Side-chain recognition at a UPF0506 domain

A site built mostly from loops, with aromatic rings interspersed among charged groups, poses a double problem: a binder must cover nonpolar surface while leaving polar groups with partners or access to water. Here the site belonged to a UPF0506 domain-containing protein from Digenea, and the binder was a helical miniprotein of 94 residues. All structures were modeled, and the effects on binding are estimates untested by experiment.

Target sequence: MQFTQTTSIFTALLMLLVVSNTERCGQLGEKCSRFYKDQLPCCWPNKCQQVDEYTGKCVTCIKTDEFCVDSSECCSKSCHLYLCT

Starting binder: NNNELSFEENEMFREIEELMEEVEELAEEVEEKNSSEEAEMIVYAAQELVELTTQIVKDLREKPEELSEAKVKKVLKNAISDLKMALKKLREVL

Folding the sequences together gives this model.
């Protein structure tokens, strides 16, 4: 009886630790990189908007005339020739 | 673009092509010398970036009148920045 409850508590604590440590995504306004998207992503659904030569910033949507690869990234929901419309 | 690109646009296309070659060469060297999980992820990201950049260059050359020169330069500057970051990360894990 008591073994089962103790095991469940350990299992729950381990699951919380795994979840806490498995993924750290960037919050709004935090630094990101479009090259490193898979290794340092913005928290879904935020997008990485390029700010300068080596860094981006996590935003809710990418602004007009900023670099994009997919229409869903843009505030306008339209990416034309790699720039948000 | 038309048959005659501006000097600046031609230099940016040339720089991108040189950076892509450099990224591919360095990614191969990292892959040979460093088998860590971090290095593998960086090599994968760098190879994906070269593929994307190749498509960007192709699209910009095939549709020259759809963007102004200033907008073309902006897209090319972003591609150059990404390639330089890839080189930086590859050098860090070499």
């Amino acid at each position: 009886m008591q073994f089962t409850q103790t095991t469940s508590i350990f299992t729950a604590l381990l699951m919380l630790l795994v979840v806490s440590n498995t993924e750290r995504c960037g919050q709004l306004g935090e630094k990101c990189s479009r090259f490193y998207k898979d290794q340092l992503p913005c928290c879904w659904p935020n997008k990485c908007q390029q700010v300068d030569e080596y860094t981006g910033k996590c935003v809710t949507c990418i602004k007009t005339d900023e670099f994009c690869v997919d229409s869903s990234e843009c505030c306008s929901k339209s990416c034309h020739l790699y720039l948000c419309t | 673009n038309n048959n005659e690109l501006s000097f600046e646009e031609n230099e940016m296309f040339r720089e991108i092509e040189e950076l892509m070659e450099e990224v591919e060469e360095l990614a191969e060297e990292v892959e040979e010398k460093n088998s860590s999980e971090e290095a593998e992820m960086i090599v994968y990201a760098a190879q994906e970036l070269v593929e994307l950049t190749t498509q960007i260059v192709k699209d910009l050359r095939e549709k020259p009148e759809e963007l102004s020169e200033a907008k073309v330069k902006k897209v090319l500057k972003n591609a150059i920045s990404d390639l330089k970051m890839a080189l930086k990360k590859l050098r860090e894990v070499l």

The binder faced the target with its second and third helices and their connecting loop. Each variant was made from, and compared with, the incumbent, the best design up to that point.

The first variant combined L49I, M85L and K89M. All three original residues touched target Phe35, with Met85 also reaching Tyr54 and Lys89 reaching Tyr36. With these installed, the binder was predicted to be superior, and became the incumbent. Ile49 kept target Phe35, Leu85 kept Tyr54 and Met89 kept Tyr36, while binder Asp82 gained contact with Phe35. A more nonpolar surface may have suited these rings.

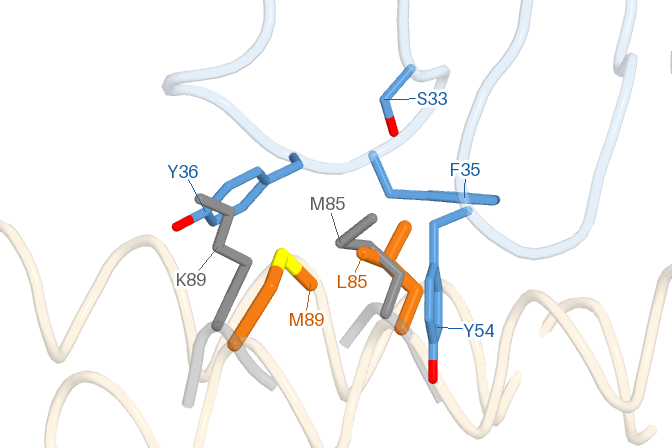
M85L and K89M are shown near target Phe35, Tyr36 and Tyr54, with old side chains gray, new ones orange and target residues blue. In every panel, a dashed line is a polar contact in that particular model; the discussion ignores those that don't recur across predictions.

K71F and D82E replaced a lysine that paired with target Asp65 and touched Leu83, and the aspartate beside Phe35. The computed result was a large regression from the incumbent. The variant could not be placed reliably, although losing the salt bridge was a plausible cause.

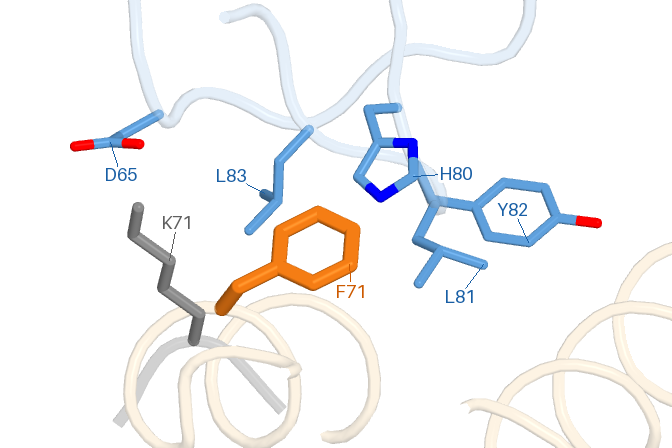
K71F is overlaid on the earlier pose near target Asp65 and Leu83.

I49V, K84R and L85Q altered contacts with target Phe35, Glu53 and Tyr54, respectively. Binding dropped, per the model. Val49 still touched Phe35 and Arg84 kept the Glu53 salt bridge, but Gln85 moved from Tyr54 to Phe35. A polar amide among aromatic rings may have been costly.

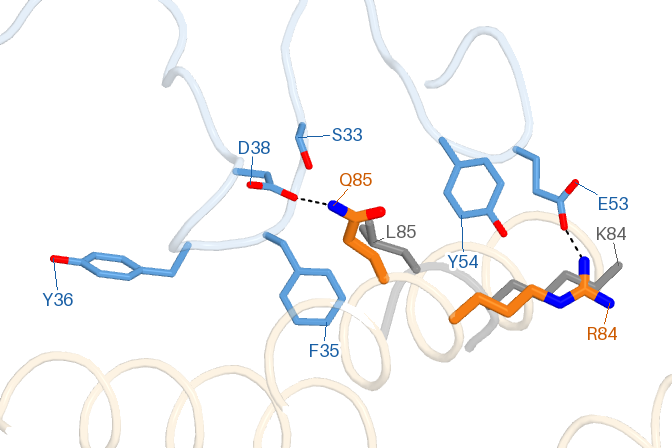
L85Q and K84R appear with target Phe35, Glu53 and Tyr54.

I42F changed a residue with no steady partner, and K74E a lysine that bonded to the target's Asp65 backbone and paired with its Glu66. In this variant, the predicted hold was far weaker. No dependable pose emerged, but a carboxylate facing two acidic residues would be expected to repel them.

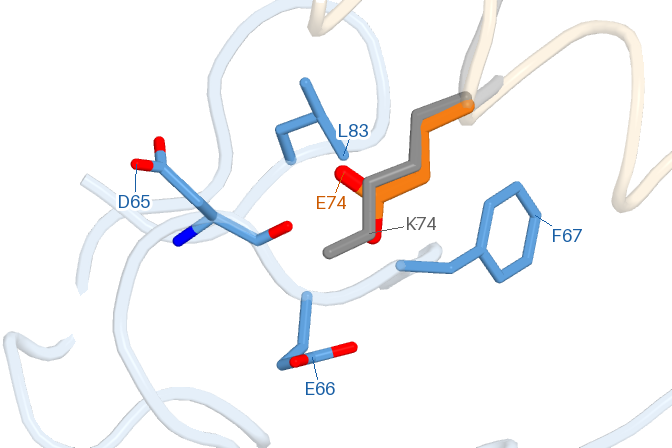
K74E is overlaid on the earlier pose beside target Asp65 and Glu66.

E38D, I56F and E66R were examined together. Binder Glu38 had no steady contact, Ile56 lay against target Phe67 and Tyr82, and binder Glu66 hydrogen-bonded to target His80 and touched Leu81. Predicted binding was greatly diminished. With the geometry uncertain, crowding at position 56 and a lost hydrogen bond remained conjectures.

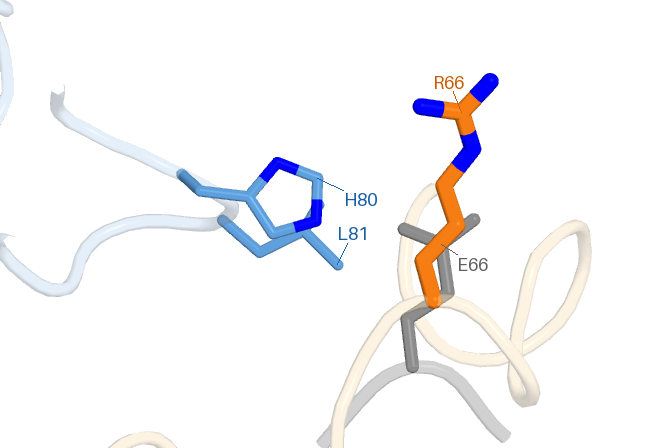
E66R is shown with target His80 and Leu81.

I56V and N78D changed two residues resting on target Phe67. Once they were made, the binder was expected to grip far more loosely. Val56 retained only Tyr82, Asp78 met target Gln50 and Phe67, and binder Lys74 lost its backbone hydrogen bond. Trading nonpolar cover on Phe67 for a nearby charge probably outweighed a new salt bridge from binder Asp82 to target Arg34.

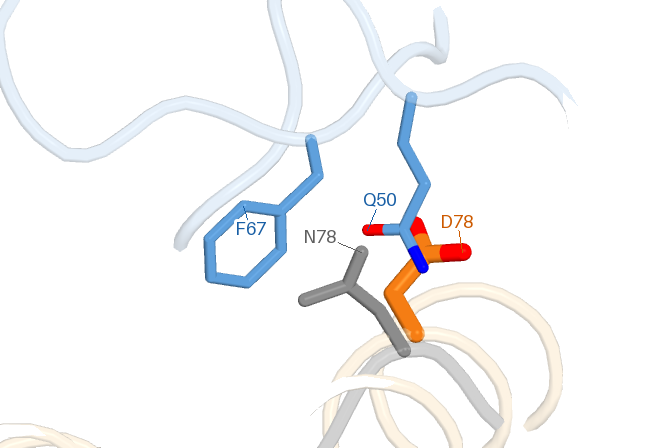
N78D appears beside target Gln50 and Phe67.

M41F, L67A and D82S replaced the partners of target Lys37, of Leu81 and Leu83, and of Phe35. With these installed, the binder was predicted to be inferior. Phe41 still met Lys37, but Ala67 and Ser82 only grazed the target, suggesting that both were too short.

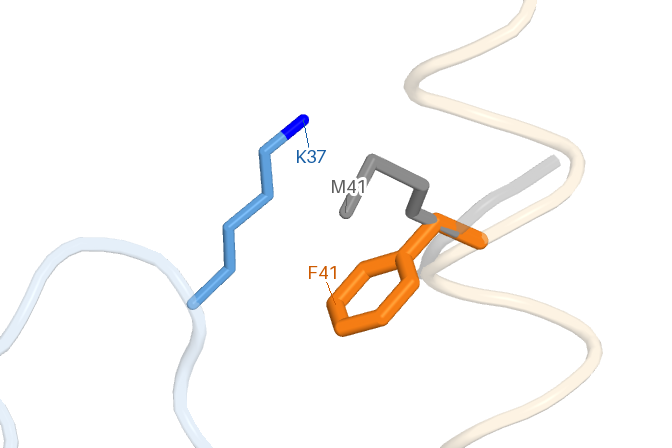
M41F is shown beside target Lys37.

K74N and M89I changed the lysine engaging target Asp65 and Glu66 and the methionine on Tyr36. The computed result was a regression. Asn74 preserved the backbone hydrogen bond without the salt bridge, and Ile89 shifted to target Phe35. As with K74E, losing the positive charge may have mattered.

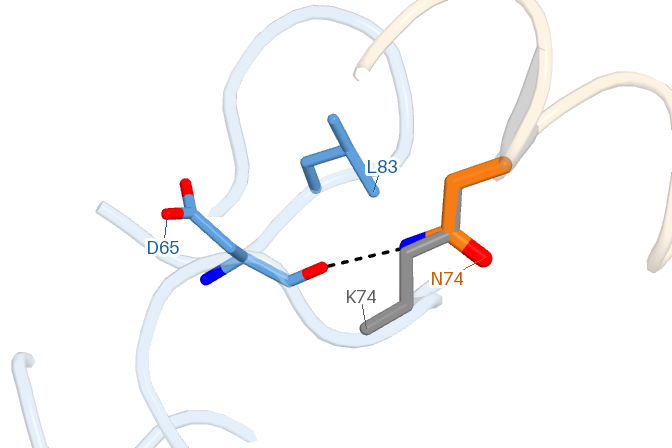
K74N appears near target Asp65 and Leu83, with the old binder overlaid on the new pose.

A45I and K63H replaced an alanine that scarcely reached target Phe35 and a lysine lying against Leu81. Binding rose, per the model, and both substitutions were carried forward. Ile45 now rested on Phe35, His63 kept Leu81, and binder Ile42 reached target Lys37. Fuller coverage of the ring was a reasonable explanation, though neither substitution was tested alone.

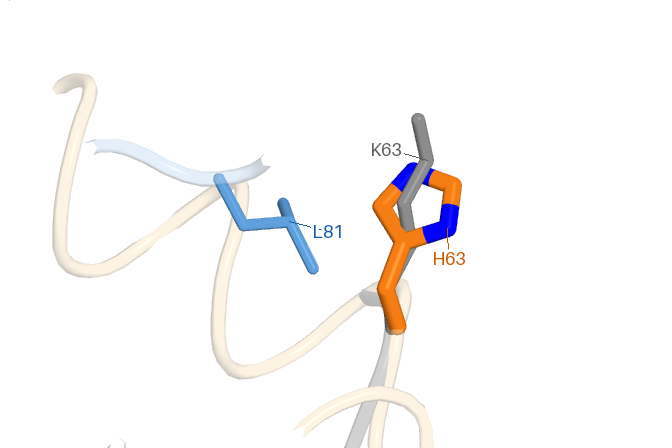
K63H is shown beside target Leu81.

L67Y, K84F and L85A altered the contact with target Leu81, the salt bridge to Glu53, and the contacts with Tyr36 and Tyr54. The predicted hold was far weaker. No trustworthy arrangement was found; lost charge pairing and mismatched side-chain sizes could both have contributed.

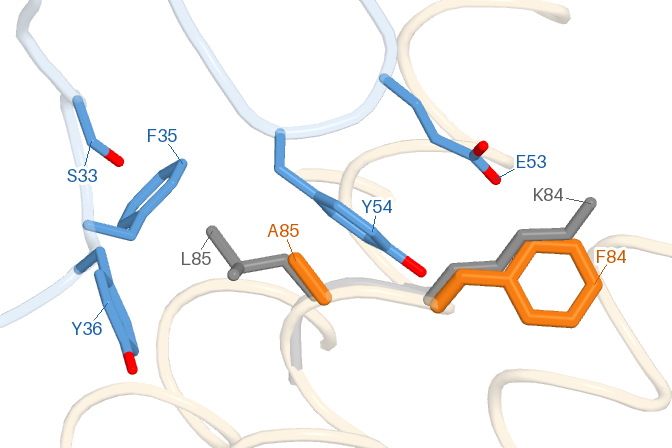
L85A and K84F are overlaid on the earlier pose near target Tyr36, Glu53 and Tyr54.

I45T and K84R were examined at residues meeting target Phe35 and Glu53. Predicted binding was essentially unaffected, and the incumbent stayed. Thr45 still touched Phe35, while Arg84 kept the salt bridge and reached target Tyr54. Either both were tolerated or their effects canceled.

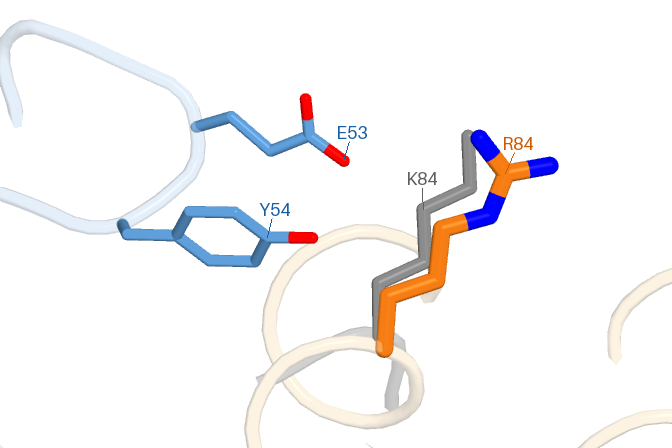
K84R appears with target Glu53 and Tyr54.

I45T, I56M and L67N replaced aliphatic residues on target Phe35, on Phe67 and Tyr82, and on Leu81. The binder was then expected to grip far more loosely. Its placement was unresolved, but the earlier tolerance of Thr45 cast suspicion on the flexible methionine or the polar asparagine.

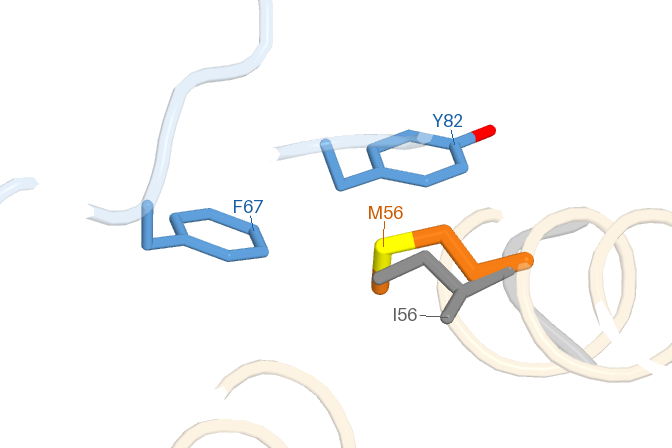
I56M is overlaid on the earlier pose beside target Phe67 and Tyr82.

I56L and E92K changed the isoleucine on target Phe67 and Tyr82 and a glutamate that brushed Tyr36. With these installed, the binder was predicted to be inferior. Leu56 kept both rings and Lys92 paired with target Asp38, while binder Leu85 exchanged Tyr54 for Phe35. These contacts did not clearly explain the decline.

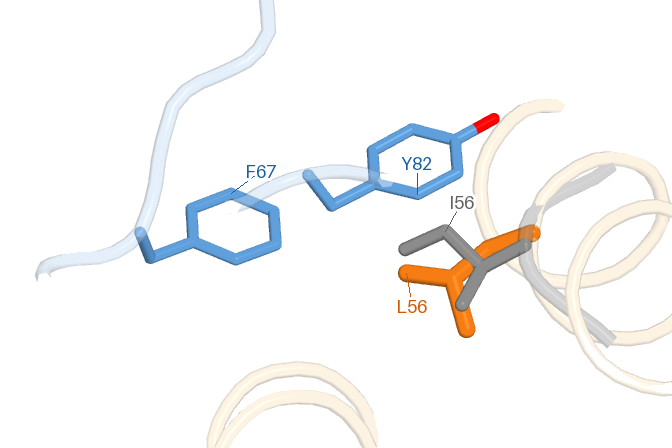
I56L is shown with target Phe67 and Tyr82.

Q55F and L85F replaced a glutamine grazing target Tyr82 and the leucine against Tyr36 and Tyr54. The computed result was a large regression. The complex could not be modeled with confidence, and the added rings may simply have been too bulky.

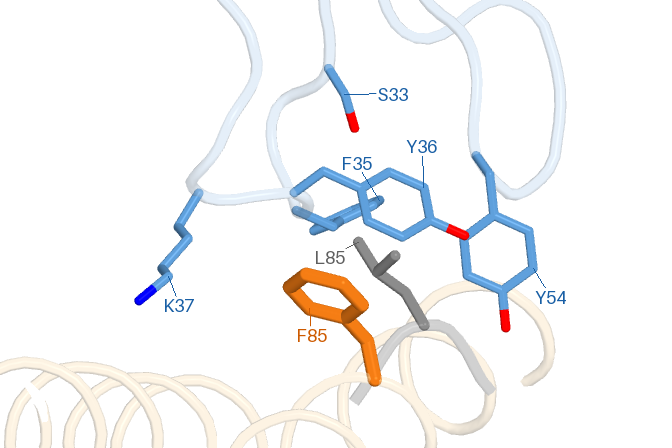
L85F appears among target Phe35, Tyr36 and Tyr54.

L67F and K84S changed the partners of target Leu81 and Glu53. Binding dropped sharply, per the model. Phe67 still touched Leu81, whereas Ser84 met target Tyr54 and formed no salt bridge. The missing ion pair was a likely cause, although extra bulk in the loop could not be excluded.

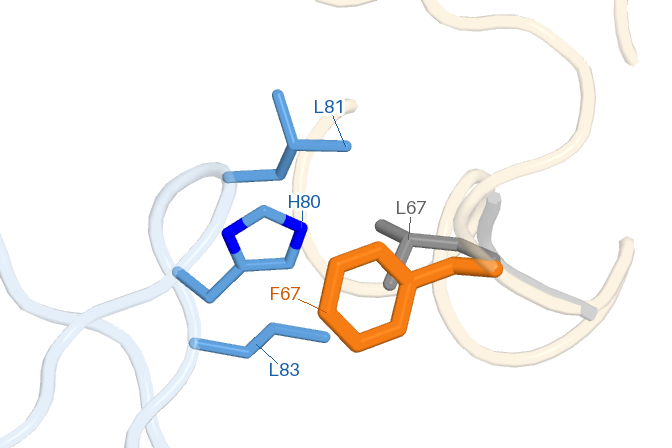
L67F is shown near target His80, Leu81 and Leu83.

V75A and L85I altered the valine on target Tyr82 and Leu83 and the leucine on Tyr36 and Tyr54. The predicted hold was weaker. Ile85 kept both tyrosines and added target Phe35, but Ala75 made only glancing contacts, which suggested that it left a gap.

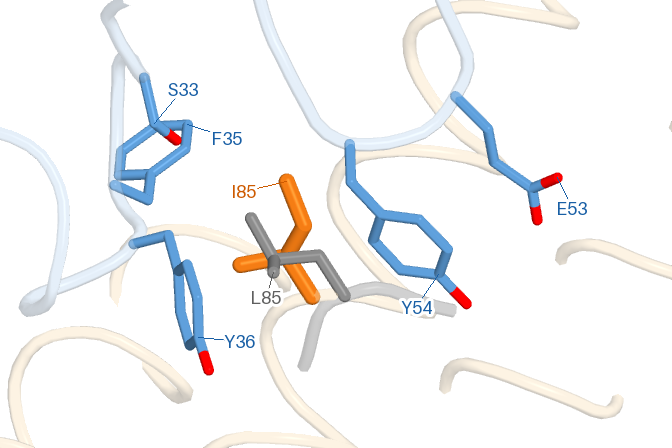
L85I appears among target Phe35, Tyr36 and Tyr54.

N78Q and K84R were examined at the asparagine touching target Phe67 and the lysine paired with Glu53. Predicted binding was enhanced, and both were kept. Gln78 spanned target Gln50 and Phe67, and Arg84 maintained the salt bridge. Binder Asp82 gained an ion pair with target Arg34, though binder Ser81 lost a backbone hydrogen bond. Since K84R had brought no evident gain in other combinations, the longer reach of glutamine seemed the likelier contributor.

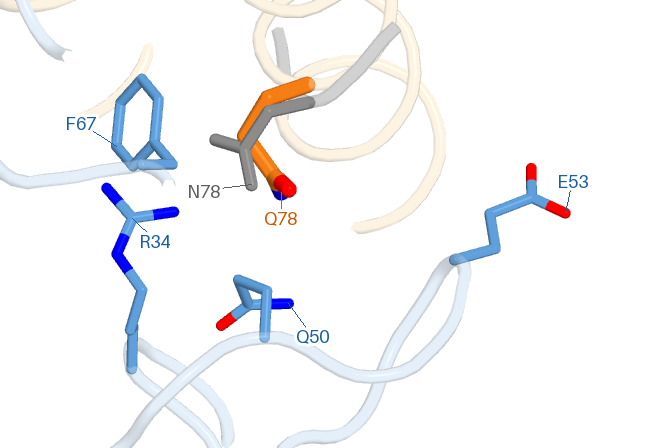
N78Q is shown with target Arg34, Gln50, Glu53 and Phe67.

This last variant was the best overall, carrying A45I, L49I, K63H, N78Q, K84R, M85L and K89M. Its interface was modeled with confidence, and its predicted binding was far better than that of the starting design.

Final binder: NNNELSFEENEMFREIEELMEEVEELAEEVEEKNSSEEAEMIVYIAQEIVELTTQIVKDLREHPEELSEAKVKKVLKQAISDLRLALKMLREVL

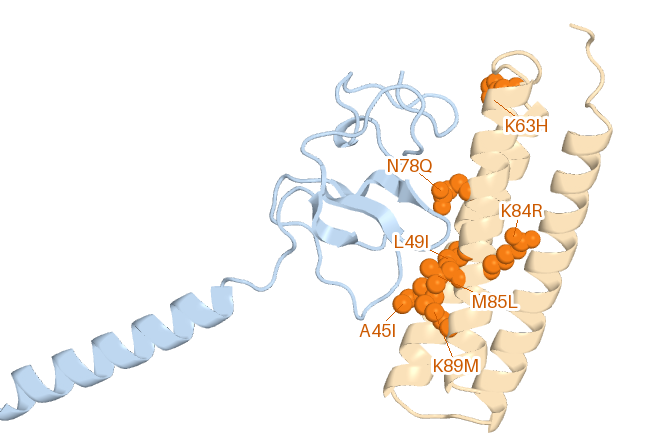
The final complex is shown with the target pale blue, the binder pale orange and side chains that differ from the start as orange spheres.

The predictions favored medium-sized aliphatic side chains over two nonpolar patches, although the grouping of substitutions left every single-position preference an inference. Binder Ile45, Ile49 and Leu85 covered target Phe35, with Leu85 extending to Tyr54. Binder Leu52, Ile56, Leu67 and Val75 covered the patch formed by target Phe67, Val69, Leu81, Tyr82 and Leu83, assisted by the binder's His63 and Gln78.

Around these patches, the predictions favored complementary polar groups: positive charges at binder positions 71, 74 and 84 for target Asp65, Glu66 and Glu53, an aspartate at 82 for target Arg34, and hydrogen-bonding carboxylates at 59 and 66 for target Tyr82 and His80. They disfavored variants that removed those positive charges, replaced Ile56 or Leu67, shortened Val75, put an acid at 78 or departed from leucine at 85. Every variant that introduced phenylalanine or tyrosine was predicted to bind less well, so this aromatic site appeared best met by aliphatic groups bordered by matching charges.